A single tryptophan sat in the site, among strands rich in hydrophobic side chains and beside a helix bearing charged ones. It belonged to the target, an endonuclease/exonuclease/phosphatase domain-containing protein from Acereae, and the binder was a nanobody. All structures and outcomes here came from prediction, not measurement, and real binding may differ.

The target sequence: MKTLVWNVRGFGNTRAFQVLLRLKQKHNPDLLFLVETKTDHVHMENVRVKLGFVSTLVVDSIERNGGLCLFWSSQVDINLFSFSQYHIDIQVSSHRDLLWRFTRFLWSSGGGSTASWIDIVTST

The starting nanobody, numbered sequentially rather than by an antibody scheme: QVQLVESGGGLVQAGDSLRLACAASGITFSNYALGWFRQAPGKEREYIARIHSRIYFTYYADSVKGRYTISRDNAKNTAYLQMNSLKPEDTANYYCAAGQGLSPSRRASDYDYWGQGTQVTVSS

Predicted complex (target, then binder):
Amino acid sequence: MKTLVWNVRGFGNTRAFQVLLRLKQKHNPDLLFLVETKTDHVHMENVRVKLGFVSTLVVDSIERNGGLCLFWSSQVDINLFSFSQYHIDIQVSSHRDLLWRFTRFLWSSGGGSTASWIDIVTST
Amino acid sequence: QVQLVESGGGLVQAGDSLRLACAASGITFSNYALGWFRQAPGKEREYIARIHSRIYFTYYADSVKGRYTISRDNAKNTAYLQMNSLKPEDTANYYCAAGQGLSPSRRASDYDYWGQGTQVTVSS
């Protein structure tokens, strides 16, 4: 199972989408986490369709602050335990594994950093 | 008493669109995730789409992704399934289901309430 995590710092422009499309094509992740999207589920649903993911979970940004989005493929099942504007707590199951858990705690605005980061996690 | 009533099924030609509705009563609708399942003759029930109640959290099976859109209107206690570009293999009895909490599942056993179904037939 491959997870891609990206702090996009605003997912509202063509450049960000093109970078994401290239990352998806190159890595073919089972899970894609986007943080600091600064947008809502209406926008991210359109992104889901364009990227070809079967599912999404979106925590809308508040006044363009924060925003979390998870996309995943049909190769995994997601159970949601809890969420907030700062986190998504999920259980991830793959068709080849019995069960395992994946939790992300993310802060959307507290750091003041302008840098974006990308994290690619391959897990078993 | 809890009731889920599907409507909008019928006979259509390949390439047509249909919109299914699932009207709910006897529950606090905003507390329930809504799922759509279908069952073709001689086949097992297939989980096709779901929408959560309090967070934008959707799922679409690979067989329908890009063609179907699930939505809900909590003020009307109704969920919808917009089905576009219909194919003969979409022919099935379509069921609406409701489940509580954040523990959505692809499994029928995780849903507490079920509708009686509405038939969709797509001729070639």

The nanobody's CDR2 and adjoining framework lay along the target's V54–V58 strand, pairing with its backbone, while CDR3 reached the target's D77. Each step altered the template, meaning the best design so far.

## Step 1: CDR2 and CDR3

I55Y/P104T brought a large predicted loss. The binder's I55 had rested on a hydrophobic patch formed by the target's L57, V58, V59 and F83, whereas P104 had only grazed the target. Tyrosine may have been too bulky for the patch, but the variant could not be placed reliably.

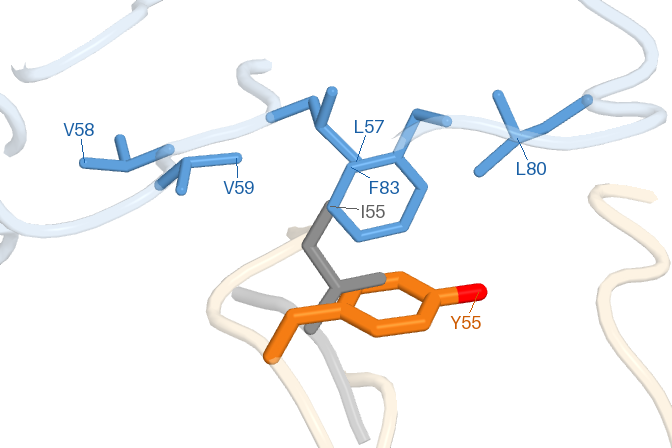
I55Y by the target's L57, V58, V59 and F83, with the old side chain gray, the new one orange and target residues blue. Dashes in these pictures mark polar contacts in a single prediction; the text follows the consensus of the predictions, so the two can differ.

## Step 2: Positions 54, 55 and 105

R54I/I55L/S105I gave a predicted loss, again without a dependable pose. The binder's R54 and S105 had made little or no contact. That cast suspicion on I55L, which kept the side chain's size but moved its branch point.

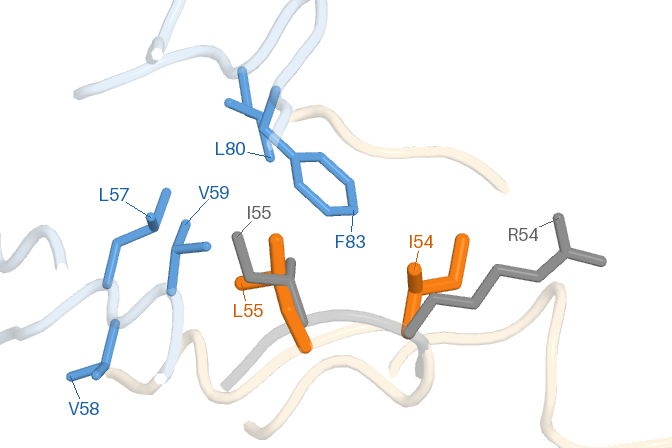
I55L and R54I near the target's L57, V58, V59 and F83.

## Step 3: Positions 55, 56 and 102

With I55T/Y56F/L102F, the predicted loss was large and the binding mode uncertain. Threonine put a polar group where the binder had met the hydrophobic patch. Y56F removed a hydroxyl that had hydrogen-bonded to the target's E45, and L102F enlarged a marginal CDR3 contact.

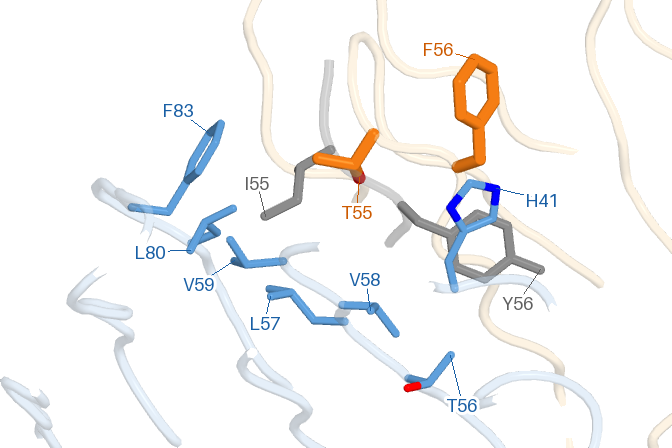
Y56F and I55T laid onto the earlier pose, by the target's H41, T56, L57, V58 and F83.

## Step 4: A hydroxyl and two arginines

R54N/Y56F/R106K left the prediction essentially unchanged. The binder's F56 lost the hydrogen bond to E45 but still lay against the target's H41, E45, T56 and V58, suggesting that the ring mattered more than the hydroxyl. K106 kept the salt bridge to the target's D77, and N54 stayed peripheral.

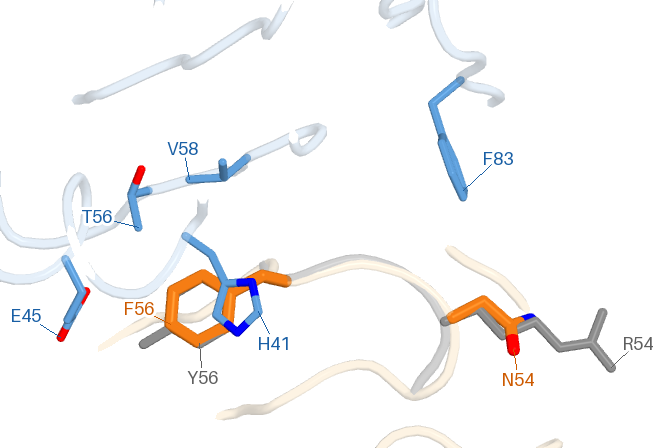
Y56F and R54N with the target's H41, E45, T56, V58 and F83.

## Step 5: The paired strand and CDR3

T58V/S103N/P104R produced a large predicted gain and became the template. Two glancing CDR3 contacts turned substantial. The binder's N103 settled against the target's N79 and L80, hydrogen-bonding to the L80 backbone, and R104 formed a salt bridge with D77. The binder's V58 preserved backbone pairing with the target's T56. The new polar contacts plausibly helped, though no change was tested alone.

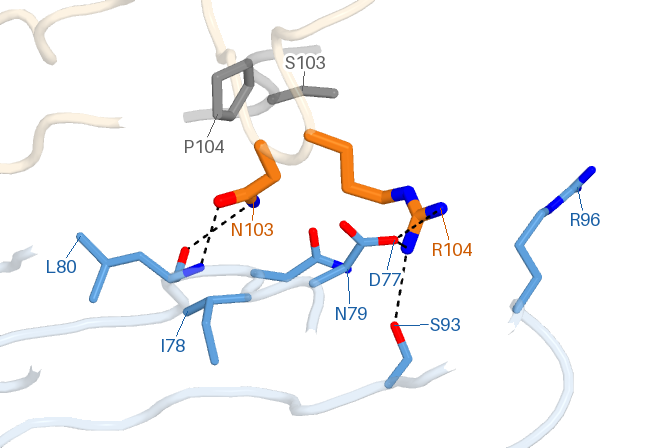
P104R and S103N by the target's D77, I78, N79 and L80, with the old binder laid onto the new pose.

## Step 6: Positions 56, 59 and 104

A large predicted loss followed Y56P/Y59Q/R104L, and no credible pose emerged. The binder's Y56 had paired backbones with the target's V58, and proline lacks the amide hydrogen used in such pairing. Leucine at 104 could not form the salt bridge to D77 either.

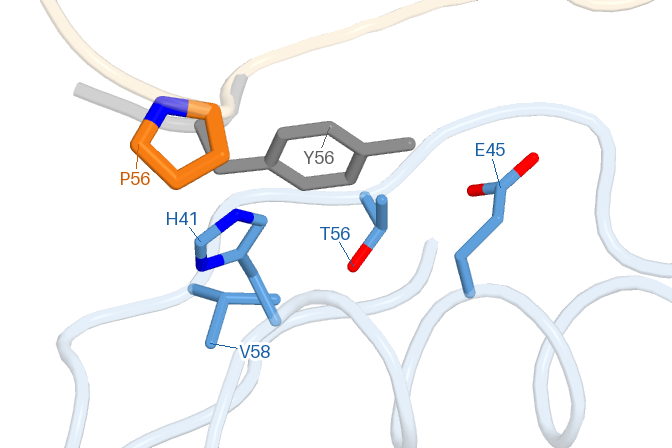
Y56P beside the target's H41, E45, T56 and V58.

## Step 7: Three CDR2 aromatics

Y56D/F57P/Y59R led to a large predicted loss, with the complex left unresolved. The binder's F57 had nestled against the target's tryptophan, W72, along with L57, I78 and L80. Proline probably sacrificed that packing and distorted the strand, while aspartate at 56 risked repelling the target's E45.

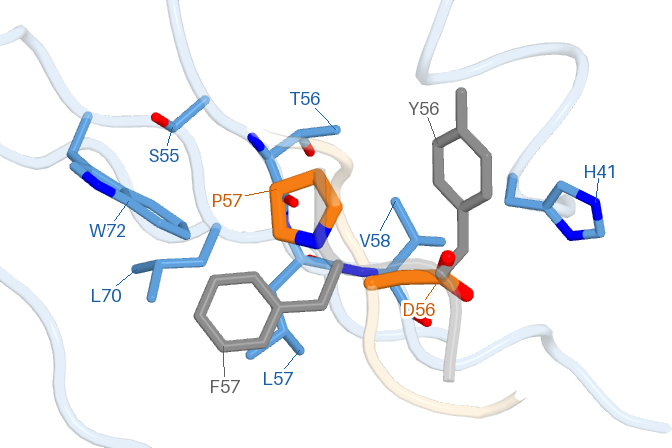
Y56D and F57P laid onto the earlier pose, by the target's H41, T56, L57, V58 and W72.

## Step 8: Positions 56, 103 and 106

For Y56D/N103A/R106K, the result was a large predicted loss. No trustworthy pose was available to explain it. Since K106 had been tolerated in step 4, the likelier causes were the acid replacing the binder's ring at 56 and the trimming of N103.

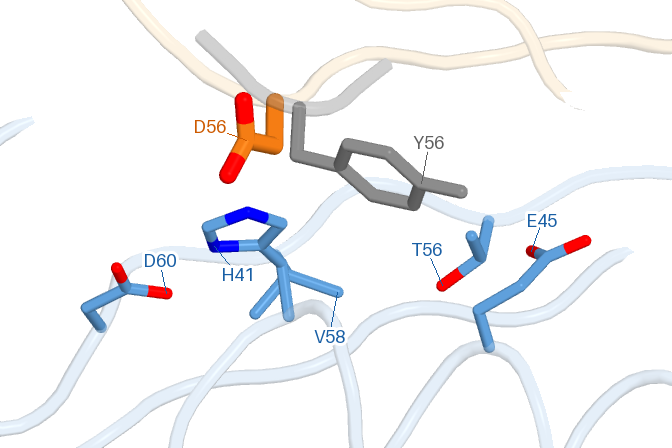
Y56D near the target's H41, E45, V58 and D60.

## Step 9: Positions 56, 103 and 104

Y56M/N103K/R104P came out as a large predicted loss. The binder's M56 kept its backbone pairing but lost the E45 hydrogen bond and the packing against the target's T56. K103 made no lasting contact, and P104 gave up the D77 salt bridge. Extra packing elsewhere apparently could not compensate.

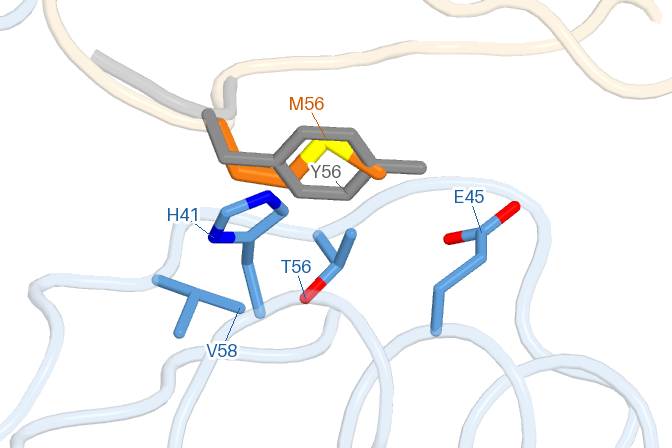
Y56M with the target's H41, E45, T56 and V58.

## Step 10: Neighbors in CDR2

F57G/V58T resulted in a predicted loss. Glycine left the target's W72, I78 and L80 without their aromatic partner, and the binder's N103 lost its hydrogen bond to L80. The restored T58 reached the target's E45, but that bond seemed a poor trade for the ring.

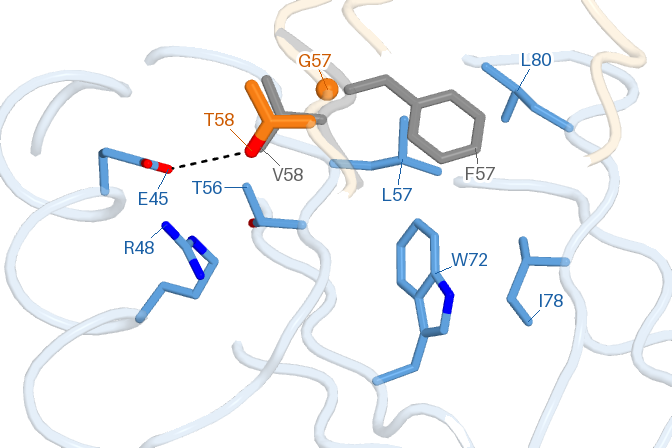
V58T and F57G among the target's E45, T56, L57, W72, I78 and L80.

## Step 11: Positions 54 and 59

R54K/Y59G yielded a predicted gain and was carried forward. The binder's K54 merely brushed the target's F83, and G59 gave up most of the packing on V54 and S55.

The new bonds lay elsewhere: the binder's R50 formed a salt bridge with D77, and R106 reached the backbone of the target's S74 and V76. Meanwhile R104 let go of D77, and N103 lost its L80 hydrogen bond. Removing the tyrosine may have allowed this rearrangement.

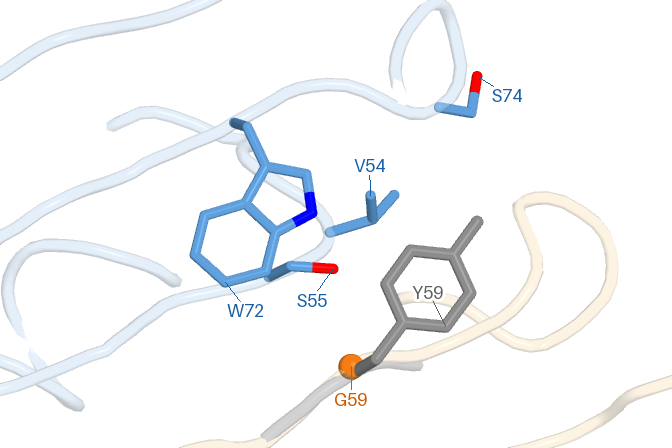
Y59G by the target's V54, S55, W72 and S74.

## Step 12: Positions 55, 59 and 106

I55R/G59F/R106K caused a large predicted loss. The binder's R55 kept only F83 of the hydrophobic patch. K106 held the D77 salt bridge but not the backbone bonds to the target's S74 and V76, which arginine's broader head had made. With a ring back at 59, against the target's S55, R50's salt bridge was gone too, though any of these changes could have displaced it.

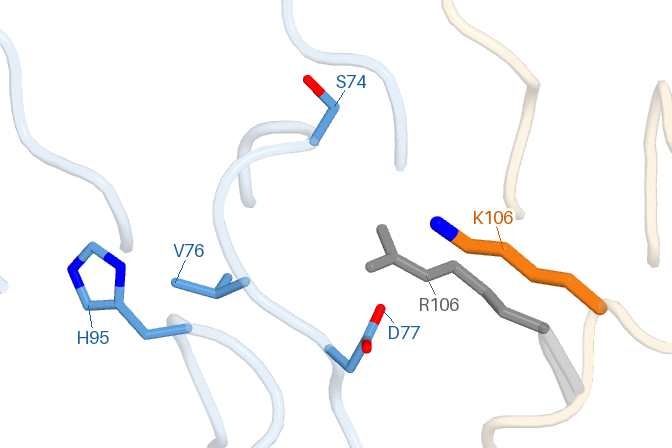
R106K near the target's S74, V76 and D77.

## Step 13: Three hydrophobic positions

The outcome of I55L/F57E/L102I was a predicted loss. The binder's L55 traded the target's V58 for L80, and I102 packed more closely on L80 and F81. E57 still touched the target's L57 and W72 but no longer I78 or L80, and a charge on that oily surface was probably costly.

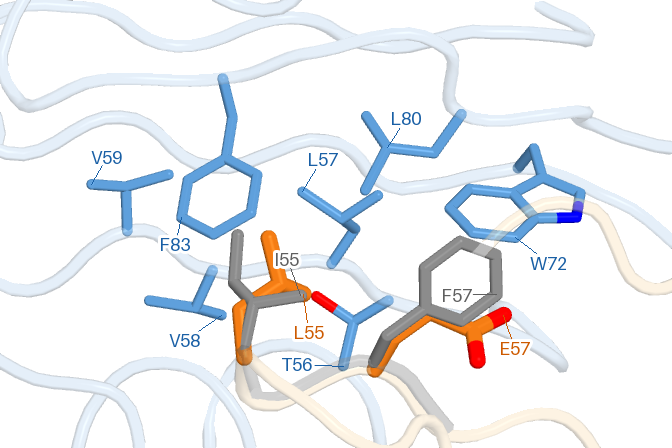
I55L and F57E with the target's L57, V58, W72, L80 and F83.

## Step 14: Hydroxyls in CDR2

Y56S/F57Y/G59Y registered a large predicted loss and could not be positioned with confidence. Serine was presumably too small to cover the target's H41 and V58 as the binder's Y56 had. The hydroxyl added at 57 and the bulk restored at 59 could also have contributed.

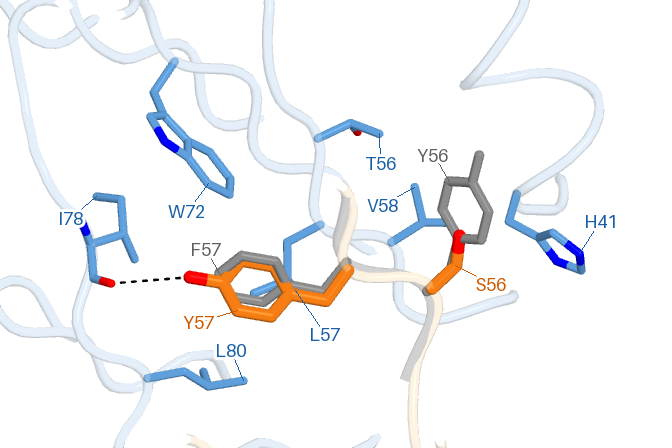
Y56S and F57Y by the target's H41, T56, V58, W72 and L80.

## Step 15: Along the strand

From I55Y/Y56R/V58L came a large predicted loss. The binder's Y55 made no stable contact with the hydrophobic patch. R56 found a salt bridge with the target's D60 but left E45 and T56. Backbone pairing survived at both 56 and 58, and L58 added packing on T56, so pairing alone appeared insufficient.

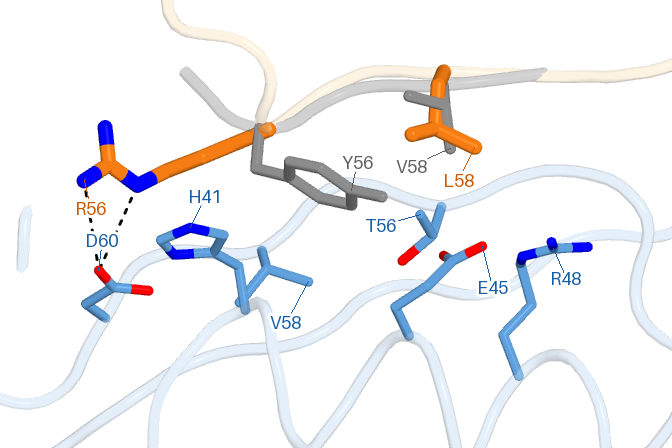
Y56R and V58L near the target's H41, E45, T56, V58 and D60.

## Step 16: Size and charge

I55Y/L102M/R106E showed a large predicted loss. The binder's Y55 touched only the target's F83, although M102 gained packing on L80 and F83. E106 placed a negative charge beside the target's D77, a likely repulsion, and both R106's bonds and R50's salt bridge disappeared.

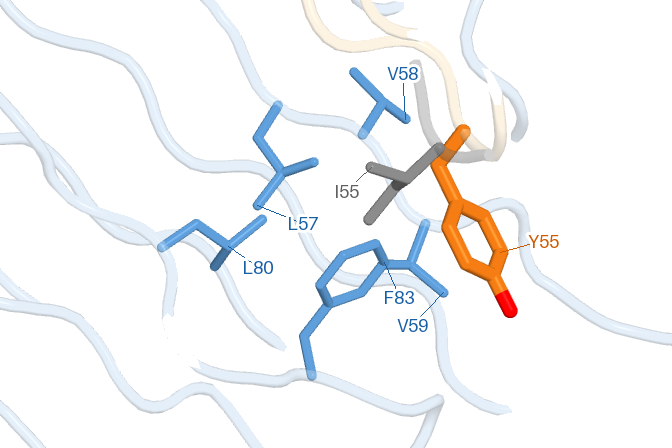
I55Y with the target's L57, V58, L80 and F83.

## Step 17: CDR1 and CDR2

F29A/H52Y/I55V delivered a predicted gain and became the template. The binder's positions 29 and 52 had no persistent target contact before or after. The smaller V55 shifted from the target's L57 and V58 toward L80, keeping F83.

The binder's N103 now hydrogen-bonded to N79 and paired with the L80 backbone, while R106 lost its salt bridge. Valine may have let CDR3 seat more closely, but the other changes could have acted indirectly.

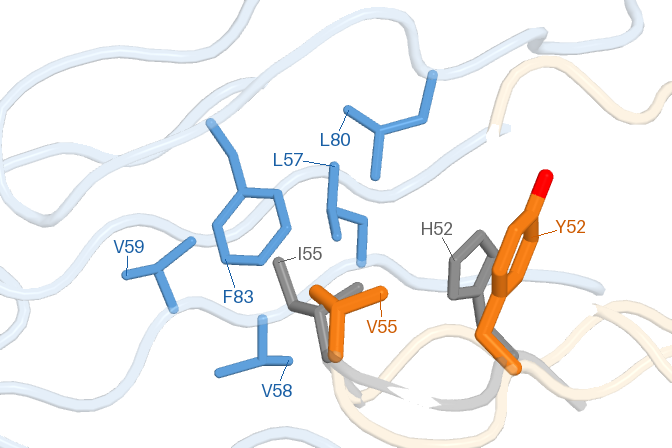
I55V and H52Y near the target's L57, V58, L80 and F83.

## Step 18: Positions 31, 50 and 56

N31Y/R50F/Y56N met with a predicted loss. The binder's F50 abandoned the D77 salt bridge and a hydrogen bond to the target's I78 backbone. N56 stayed paired with the target's V58 but lost E45 and T56. New contacts, from Y31 to F83 and from S105 and R107 to D77, seemingly fell short of making up the difference.

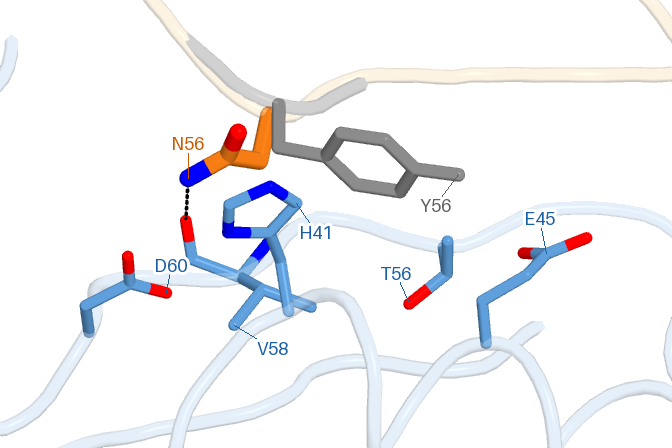
Y56N beside the target's H41, E45, T56 and V58.

## What the predictions favored

The best design came from step 17, a large predicted gain over the start with a confidently modelled interface. It carried F29A/H52Y/R54K/I55V/T58V/Y59G/S103N/P104R.

Its sequence: QVQLVESGGGLVQAGDSLRLACAASGITASNYALGWFRQAPGKEREYIARIYSKVYFVGYADSVKGRYTISRDNAKNTAYLQMNSLKPEDTANYYCAAGQGLNRSRRASDYDYWGQGTQVTVSS

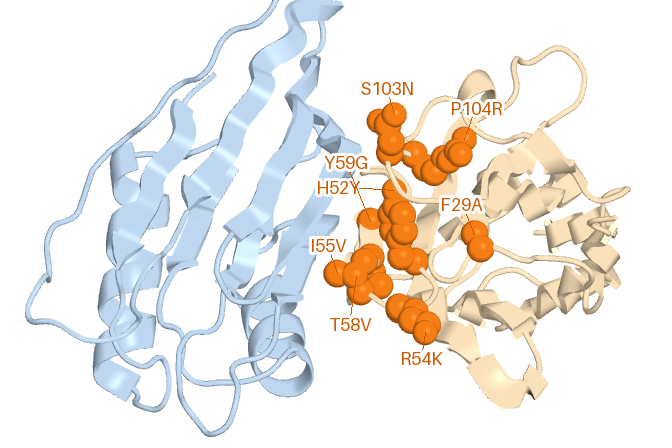
The whole final complex, with the target pale blue, the binder pale orange and side chains that differ from the start as orange spheres.

The predictions favored a binder whose positions 56, 58 and 60 paired with the backbone of the target's V58, T56 and V54. On that strand they preferred an aromatic ring at 56, against the target's H41 and E45, and phenylalanine at 57, against W72. Position 55 did best with valine or isoleucine near the target's F83. The best design also had glycine at 59, asparagine at 103 along the target's N79 and L80, and arginines at 50 and 106 around D77.

Because changes always came in groups, individual preferences remained inferences. The predictions argued against proline in the paired strand, losing the ring at 56 or 57, a bulky or polar side chain at 55, and a negative charge facing the target's E45 or D77.